The HPt domain-containing protein from unclassified Betaproteobacteria offers a mostly helical site where hydrophobic and aromatic side chains lie among charged and polar ones. A binder has to cover the oily surface without stranding the charges beside it. The structures and binding outcomes here are all computed predictions, with no measured affinity behind them.

Target sequence: MRMKIRLEVEPSLKELVPDFLENRRRDLERMRQALQAGDLAAIRDVGQNIRCFSRVYGFDDLTALGEEIRCAADECSTMRIVSLQGKLADYLSRVEIG

Starting design, a 115-residue nanobody: QVQLQESGGGLVQPGGSLRLSCAASGSVSSIKLMGWYRQPPGKQREWVATIFSNGKIAYADSVKGRFAISRDNAKNTVYLQMNDLKPEDTAVYYCNAYGRRGESWGQGTQVTVSS

A model of the two together, with the target as the first chain:
């Protein structure tokens, strides 16, 4: 029932998007492990990477989510990090290349 | 894995120029893009410029017309020519590479623009 999210990308970048998305799924797994270990520095790094690399492709939703993750880690807000982990997982489960 | 080595940072007066270099080694055939980011004192790391494996180039608005990214494929090296430097350009500049095997960052090179 969940609506799919179609990623619009410049044709010249389209071939790069599958690898980009796989790297974001690895980021989600790193975030899960870091949260379990209480490693806020690792969570901050995940947020920064999502923000930085998504910005290049113009994926504004992921860019904003990466920024929220980085900020939540800087604030040591565990409850916010858990919520953002769920949002990232949901987003990545719904995304399709347009 | 891809290893990245930046060089070319330093102290320069406003209006001056610097050329940064980033040499890639290791699994360089896996690279799909390389680029530059910067982190000003007390601020977040921000995107500066990217060059893609197909030769396409993109710049952040704040540096368009003053900075130029280029690549030497024979040396697996990417350059950032920075002209008309301003105090606001003071930052640690990071090279990055992205591709099939994930993402890599360099250690950074300091650029200081001071009158």
């Amino acid at each position: 029932m969940r609506m799919k999210i179609r990623l619009e990308v410049e044709p010249s970048l389209k071939e790069l998007v599958p690898d980009f998305l796989e790297n974001r799924r690895r980021d989600l797994e790193r975030m899960r492990q870091a949260l379990q270990a209480g490693d806020l520095a690792a969570i901050r790094d995940v947020g920064q990477n999502i923000r930085c690399f998504s910005r290049v492709y113009g994926f504004d939703d992921l860019t904003a989510l990466g920024e929220e993750i980085r900020c939540a880690a800087d604030e040591c807000s565990t409850m916010r990090i858990v919520s953002l982990q769920g949002k990232l997982a949901d987003y990545l489960s719904r995304v399709e290349i347009g | 894995q891809v290893q990245l080595q930046e060089s070319g940072g330093g102290l320069v007066q406003p209006g001056g120029s610097l050329r940064l270099s980033c040499a890639a080694s290791g699994s360089v055939s896996s690279i799909k893009l390389m680029g530059w980011y910067r982190q000003p004192p007390g601020k977040q790391r921000e995107w500066v410029a990217t060059i893609f494996s197909n030769g396409k180039i993109a710049y952040a608005d704040s540096v368009k017309g003053r900075f130029a990214i280029s690549r030497d494929n024979a040396k697996n090296t990417v350059y950032l020519q920075m002209n008309d430097l301003k105090p606001e350009d003071t930052a640690v500049y990071y090279c990055n590479a992205y591709g099939r095997r994930g993402e890599s960052w360099g250690q950074g090179t300091q650029v200081t623009v001071s009158s």

Numbering is sequential along each chain and follows no antibody scheme. Every replacement is made in the nanobody, on the best design so far.

The first candidate, R101Y in CDR3, appears by calculation to compromise binding severely. The arginine has no steady partner on the target, yet with tyrosine the complex cannot be modelled with confidence. The contacts do not explain this, and the starting design stands.

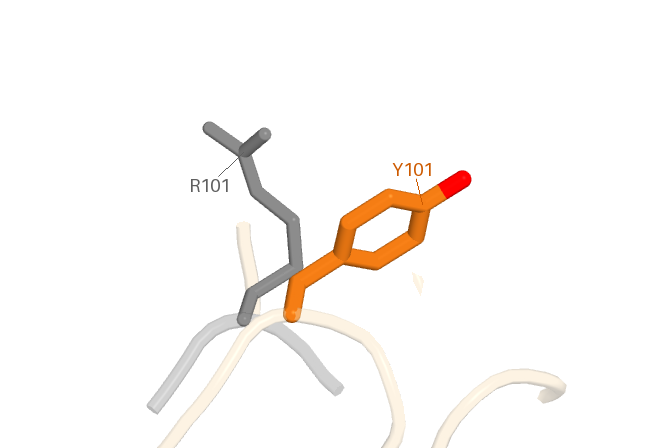
R101Y is shown with the old side chain gray and the new one orange; target residues, blue in close-ups, are too distant to be drawn here. Throughout, dashed lines are the polar contacts of just the one model drawn; the text follows the consensus of the predictions, so the two can differ.

With F52E in CDR2, the predicted interaction suffers. The phenylalanine rests against the target's L13, L16 and V56, whereas glutamate hydrogen-bonds to target S12, and binder T50 also loses V56. One polar contact seems a poor exchange for covering a hydrophobic patch, and F52 stays.

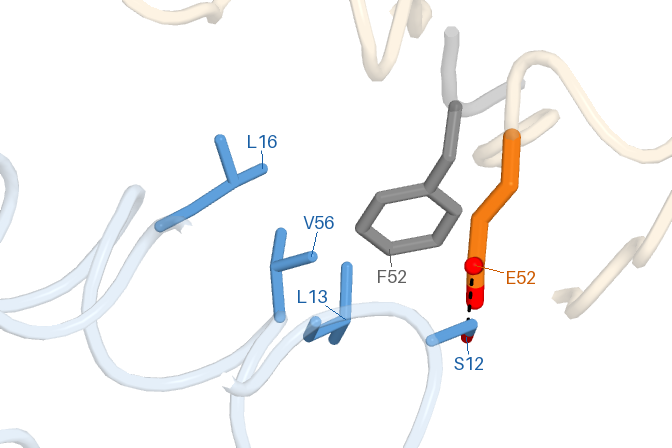
F52E is shown with target S12, L13, L16 and V56.

The predicted affinity conferred by A58L in CDR2 with E103D in CDR3 exceeds that of the starting design, and both carry forward. Leucine grazes target L13 and V56, where alanine has no steady contact. E103 touches target N23 and F53 and pairs with R24, but lies near the negative D27; the shorter aspartate keeps only F53. Binder K32 gains a salt bridge to target D19, while binder W47 and F52 reach target R55 and Y57, respectively. Added packing or eased repulsion could be responsible, since neither replacement is isolated.

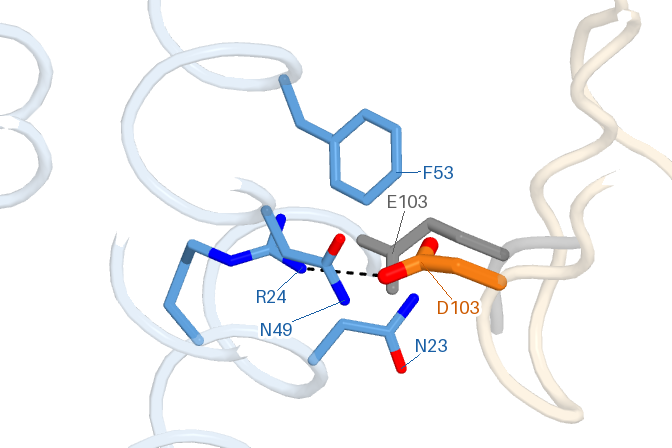
E103D is shown with target N23, R24, N49 and F53.

Relative to the best design so far, K32Y in CDR1 with T50I in CDR2 is predicted to disfavor complex formation strongly. Beforehand, K32 lies against target L16 and pairs with D19, and T50 meets target V56. Afterwards, no reliable arrangement emerges. Losing the positive charge is one plausible cause and crowding by isoleucine another. Neither is kept.

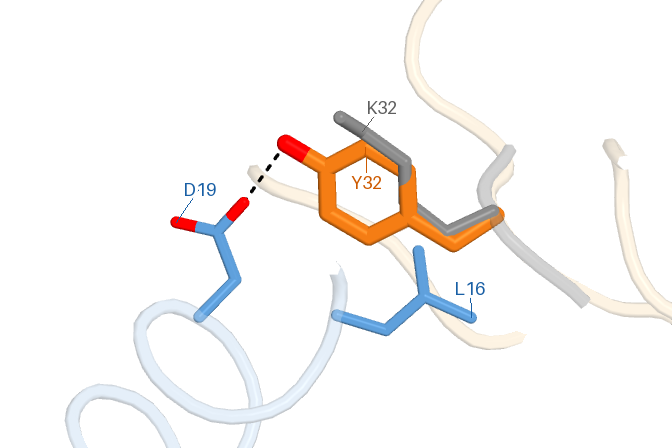
K32Y is shown with target L16 and D19.

In the model, F52S appears to weaken binding greatly and is dropped. The ring spans target L13, L16, V56 and Y57, while serine only brushes L16. Neighboring contacts rearrange, with binder N54 moving its hydrogen bond from target S12 to E15. Together with the glutamate result, this suggests that position 52 needs hydrophobic bulk.

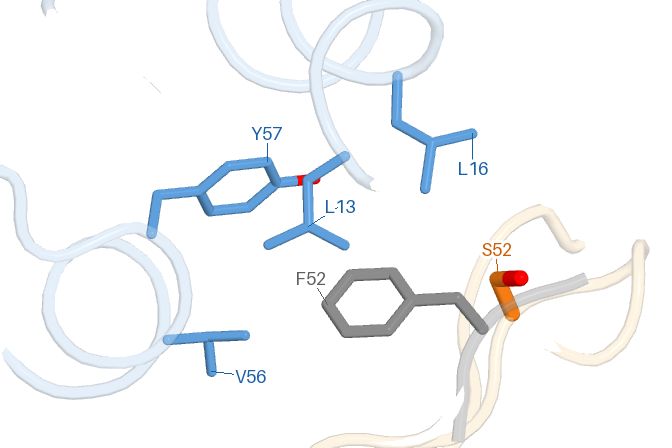
F52S is shown with target L13, L16, V56 and Y57.

For the candidate combining K32Q with the CDR3 replacements N96K and R101S, the computed interaction suffers badly. The original residues meet target L16 and D19, F53, and marginally R26, respectively; the variant has no dependable placement and is discarded. Glutamine cannot form the D19 salt bridge, and lysine would put a charge beside target F53, but the blame cannot be apportioned.

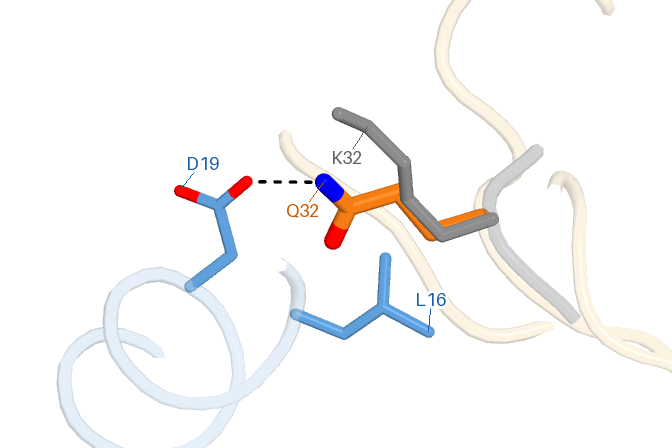
K32Q is shown with target L16 and D19.

The expected affinity with T50S, L58N and N96S trails that of the best design so far, which stands. S96 still meets target F53, but S50 scarcely reaches target V56 and N58 has no lasting partner. The salt bridge from binder K32 to D19 and the contact from binder F52 to Y57 also disappear. Removing nonpolar carbon around V56 may loosen the wider interface.

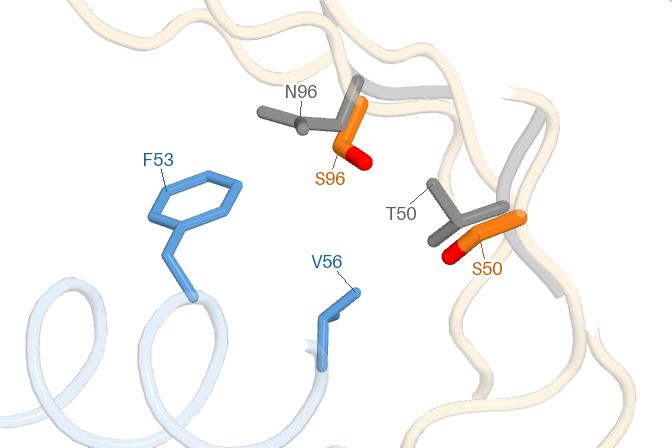
N96S and T50S are shown with target F53 and V56.

Y98E in CDR3 is predicted to favor complex formation and carries forward. Tyrosine lies along target D19, F20 and N23 and hydrogen-bonds to them. Glutamate instead rests against target F20 and F53 and forms a salt bridge with R24, while binder D103 gains a hydrogen bond to target N23. The gain belongs to this lone replacement, probably because its methylenes suit the aromatic rings while its carboxylate complements the arginine.

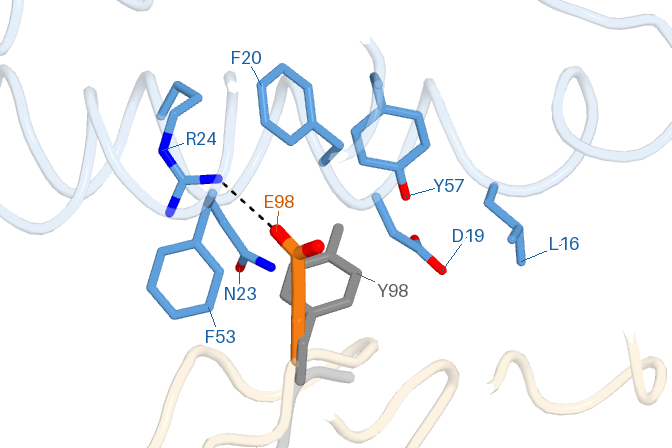
Y98E is shown with target L16, D19, F20, N23, R24, F53 and Y57.

By calculation, T50K, N96E and G99D together appear to compromise binding and are set aside. Each position keeps its target partner: V56, F53 and, through the CDR3 backbone at 99, N23. Despite new framework contacts, binder F52 loses target V56 and binder E98 loses target F20. Placing charges against hydrophobic residues may carry a desolvation cost.

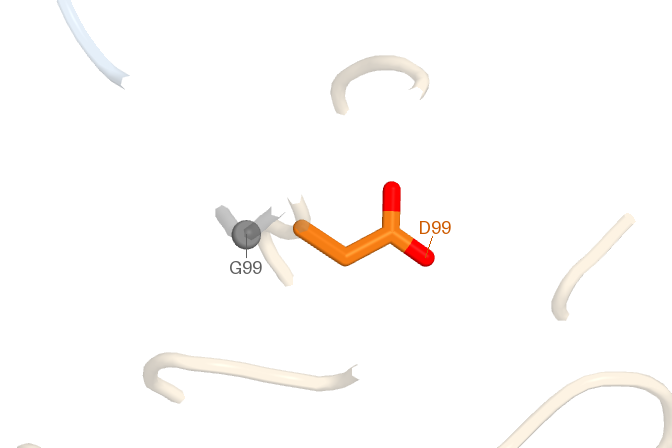
G99D is shown, with no target residue near enough to be drawn.

With L33M in CDR1 and G102Q in CDR3, the modelled interaction is essentially unaffected. Methionine touches target Y57 more lightly than leucine, while Q102 makes a backbone hydrogen bond to target N23, which glycine only skims. Binder R101 gains backbone hydrogen bonds, but binder Y37 and W105 lose contacts with target C52. Gains and losses seem to cancel, and neither replacement is adopted.

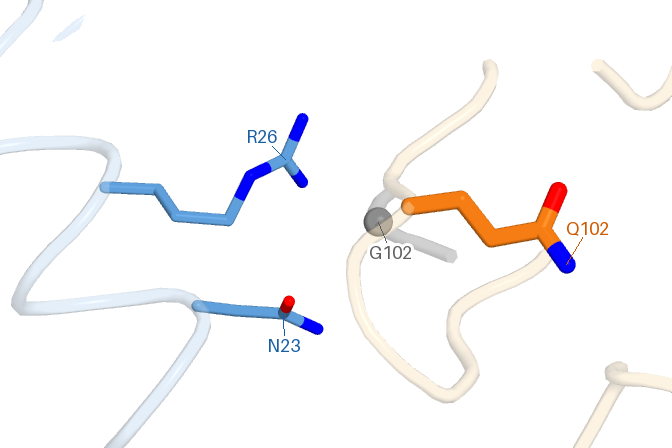
G102Q is shown with target N23 and R26.

The computed affinity conferred by F52Y with E98D falls far below that of the best design so far, so both are dropped. Tyrosine retains target L13, L16 and V56. Aspartate retains target R24 and F53 and adds a hydrogen bond to N23, but leaves F20, and binder D103 loses its own bond to N23. A hydroxyl in the hydrophobic patch or the shorter acid could be costly, though such modest contact changes hardly explain so large a fall.

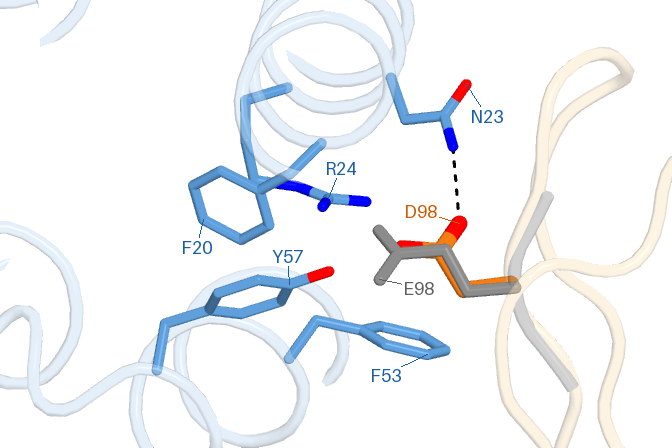
E98D is shown with target F20, N23, R24, F53 and Y57.

K32R, S53V and G99A, one in each CDR, are together predicted to favor complex formation, and all carry forward. Their contacts are unchanged: R32 meets target L16 and pairs with D19, V53 brushes L16, and the A99 backbone bonds to target N23. Binder E98 gains a hydrogen bond to target Y57, while binder R45 loses target C52. Alanine may stiffen the loop, or arginine may pair more effectively, but no single replacement can be credited.

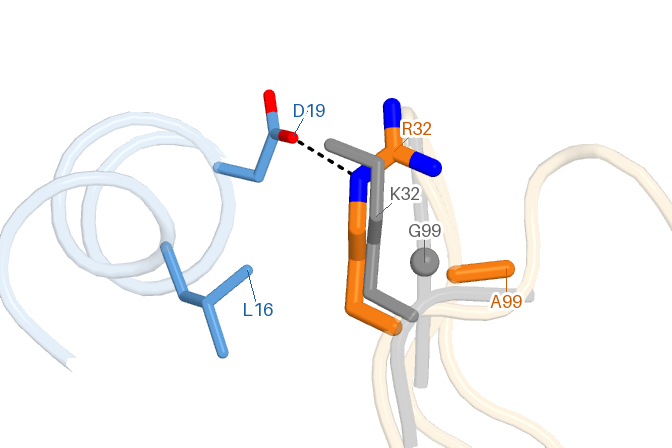
K32R and G99A are shown with target L16 and D19.

In the model, F52I and N54H in CDR2 with D103Q appear to impair binding severely, and none is kept. Isoleucine holds only target L13 of the ring's patch, and histidine gives up the hydrogen bond to the target's S12 backbone. D103, which by now bonds to target N23 and N49 and pairs with R24, becomes a glutamine touching only F53. Hydrophobic and polar anchoring seem to erode together.

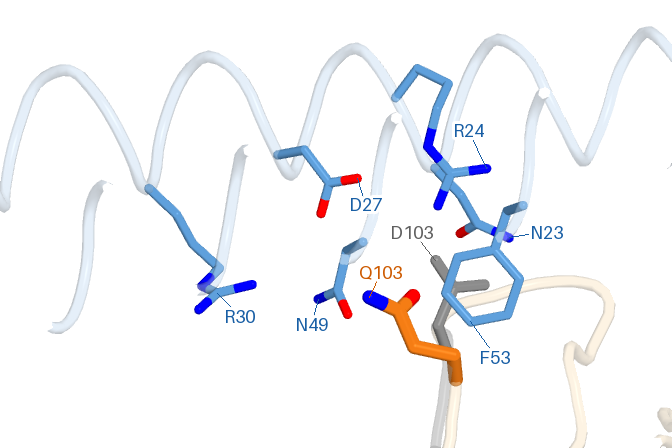
D103Q is shown with target N23, R24, D27, R30, N49 and F53.

The predicted interaction between the target and the F52L, R101K, D103T candidate suffers, leaving the best design so far in place. Leucine keeps target L13 and L16 but misses V56 and Y57. Lysine lies against the like-charged target R26, and threonine keeps target N49 and F53 but loses N23 and R24. Partial retention of contacts may explain why the decline is milder than the preceding one.

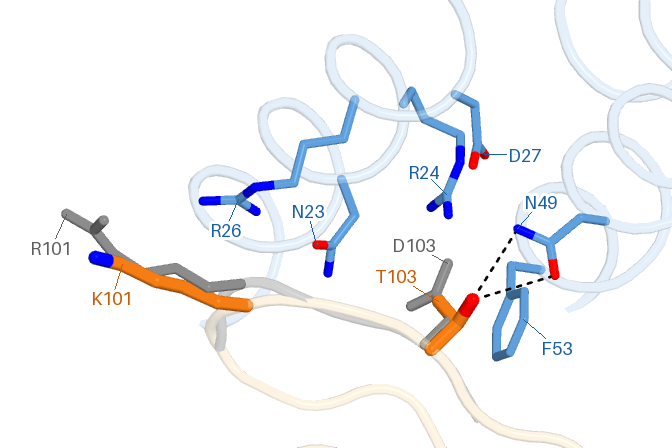
D103T and R101K are shown with target N23, R24, R26, D27, N49 and F53.

The expected affinity with L58R roughly equals that of the best design so far, so leucine stays. Arginine replaces a glancing contact with target V56 by a hydrogen bond to its backbone and a salt bridge to E10 in a target loop. These bonds may only repay the cost of desolvating and ordering a long side chain.

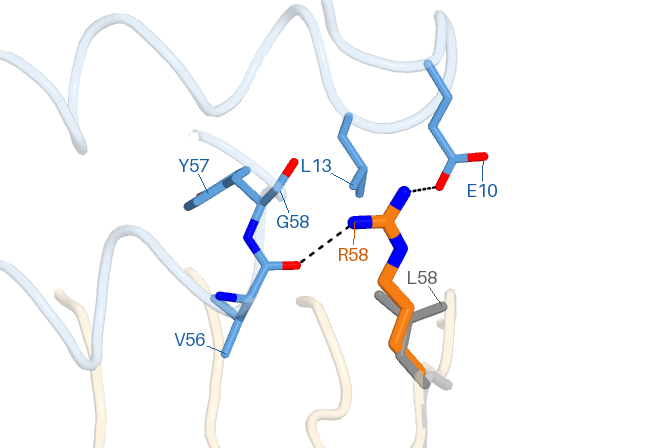
L58R is shown with target E10, L13, V56, Y57 and G58.

The CDR3 replacements A97D, E98F and R101Y are predicted to disfavor complex formation strongly and are discarded. Beforehand, A97 skims target F53, E98 engages target F20, R24, F53 and Y57, and R101 grazes target N23 and R26. The variant yields no trustworthy geometry. Losing the R24 salt bridge is a plausible cause, but R101Y was already very damaging alone.

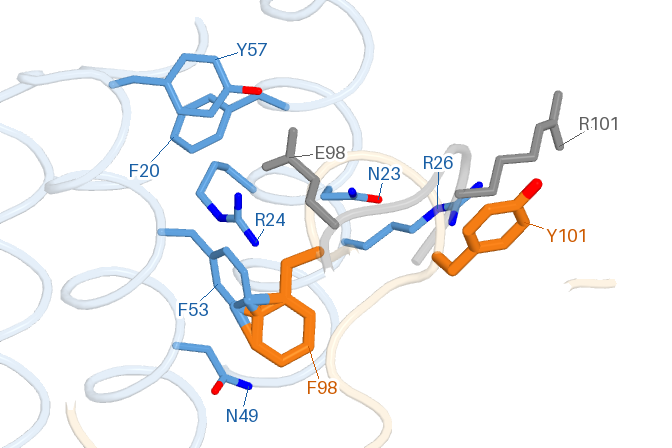
E98F and R101Y are shown with target F20, N23, R24, R26, N49, F53 and Y57.

The best design overall carries K32R, S53V, A58L, Y98E, G99A and E103D. It is predicted to bind far better than the start, and its interface is modelled with confidence.

Final sequence: QVQLQESGGGLVQPGGSLRLSCAASGSVSSIRLMGWYRQPPGKQREWVATIFVNGKILYADSVKGRFAISRDNAKNTVYLQMNDLKPEDTAVYYCNAEARRGDSWGQGTQVTVSS

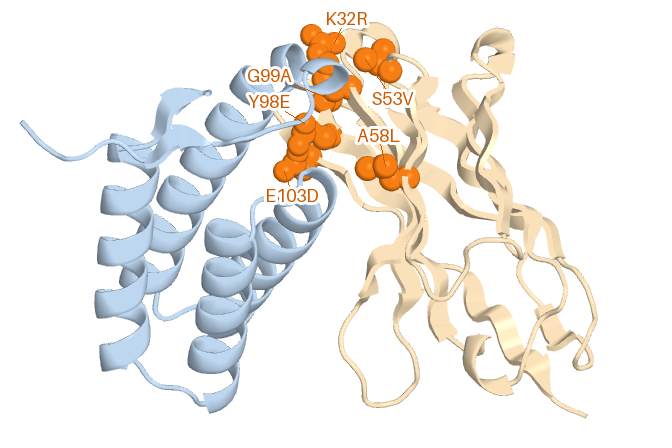
The whole final complex is shown with the target pale blue, the binder pale orange and the side chains that differ from the start as orange spheres.

For this target, the predictions favor phenylalanine at binder position 52, covering target L13, L16, V56 and Y57; every candidate that replaces it fares worse. They favor glutamate at 98, reaching past target F20 and F53 to R24. Less directly, combined replacements support aspartate at 103 beside target N23, R24 and N49, and a positive side chain at 32 facing target D19. The unchanged framework residues Y37, W47 and W105 cover the target's C52, F53, R55 and V56, with the neutral binder residues T50 and N96 alongside. Position 58 accepts leucine or arginine. The predictions argue against small or acidic residues at 52, tyrosine at 101 and, more tentatively, new charges at 50 and 96, where the binder meets hydrophobic surface.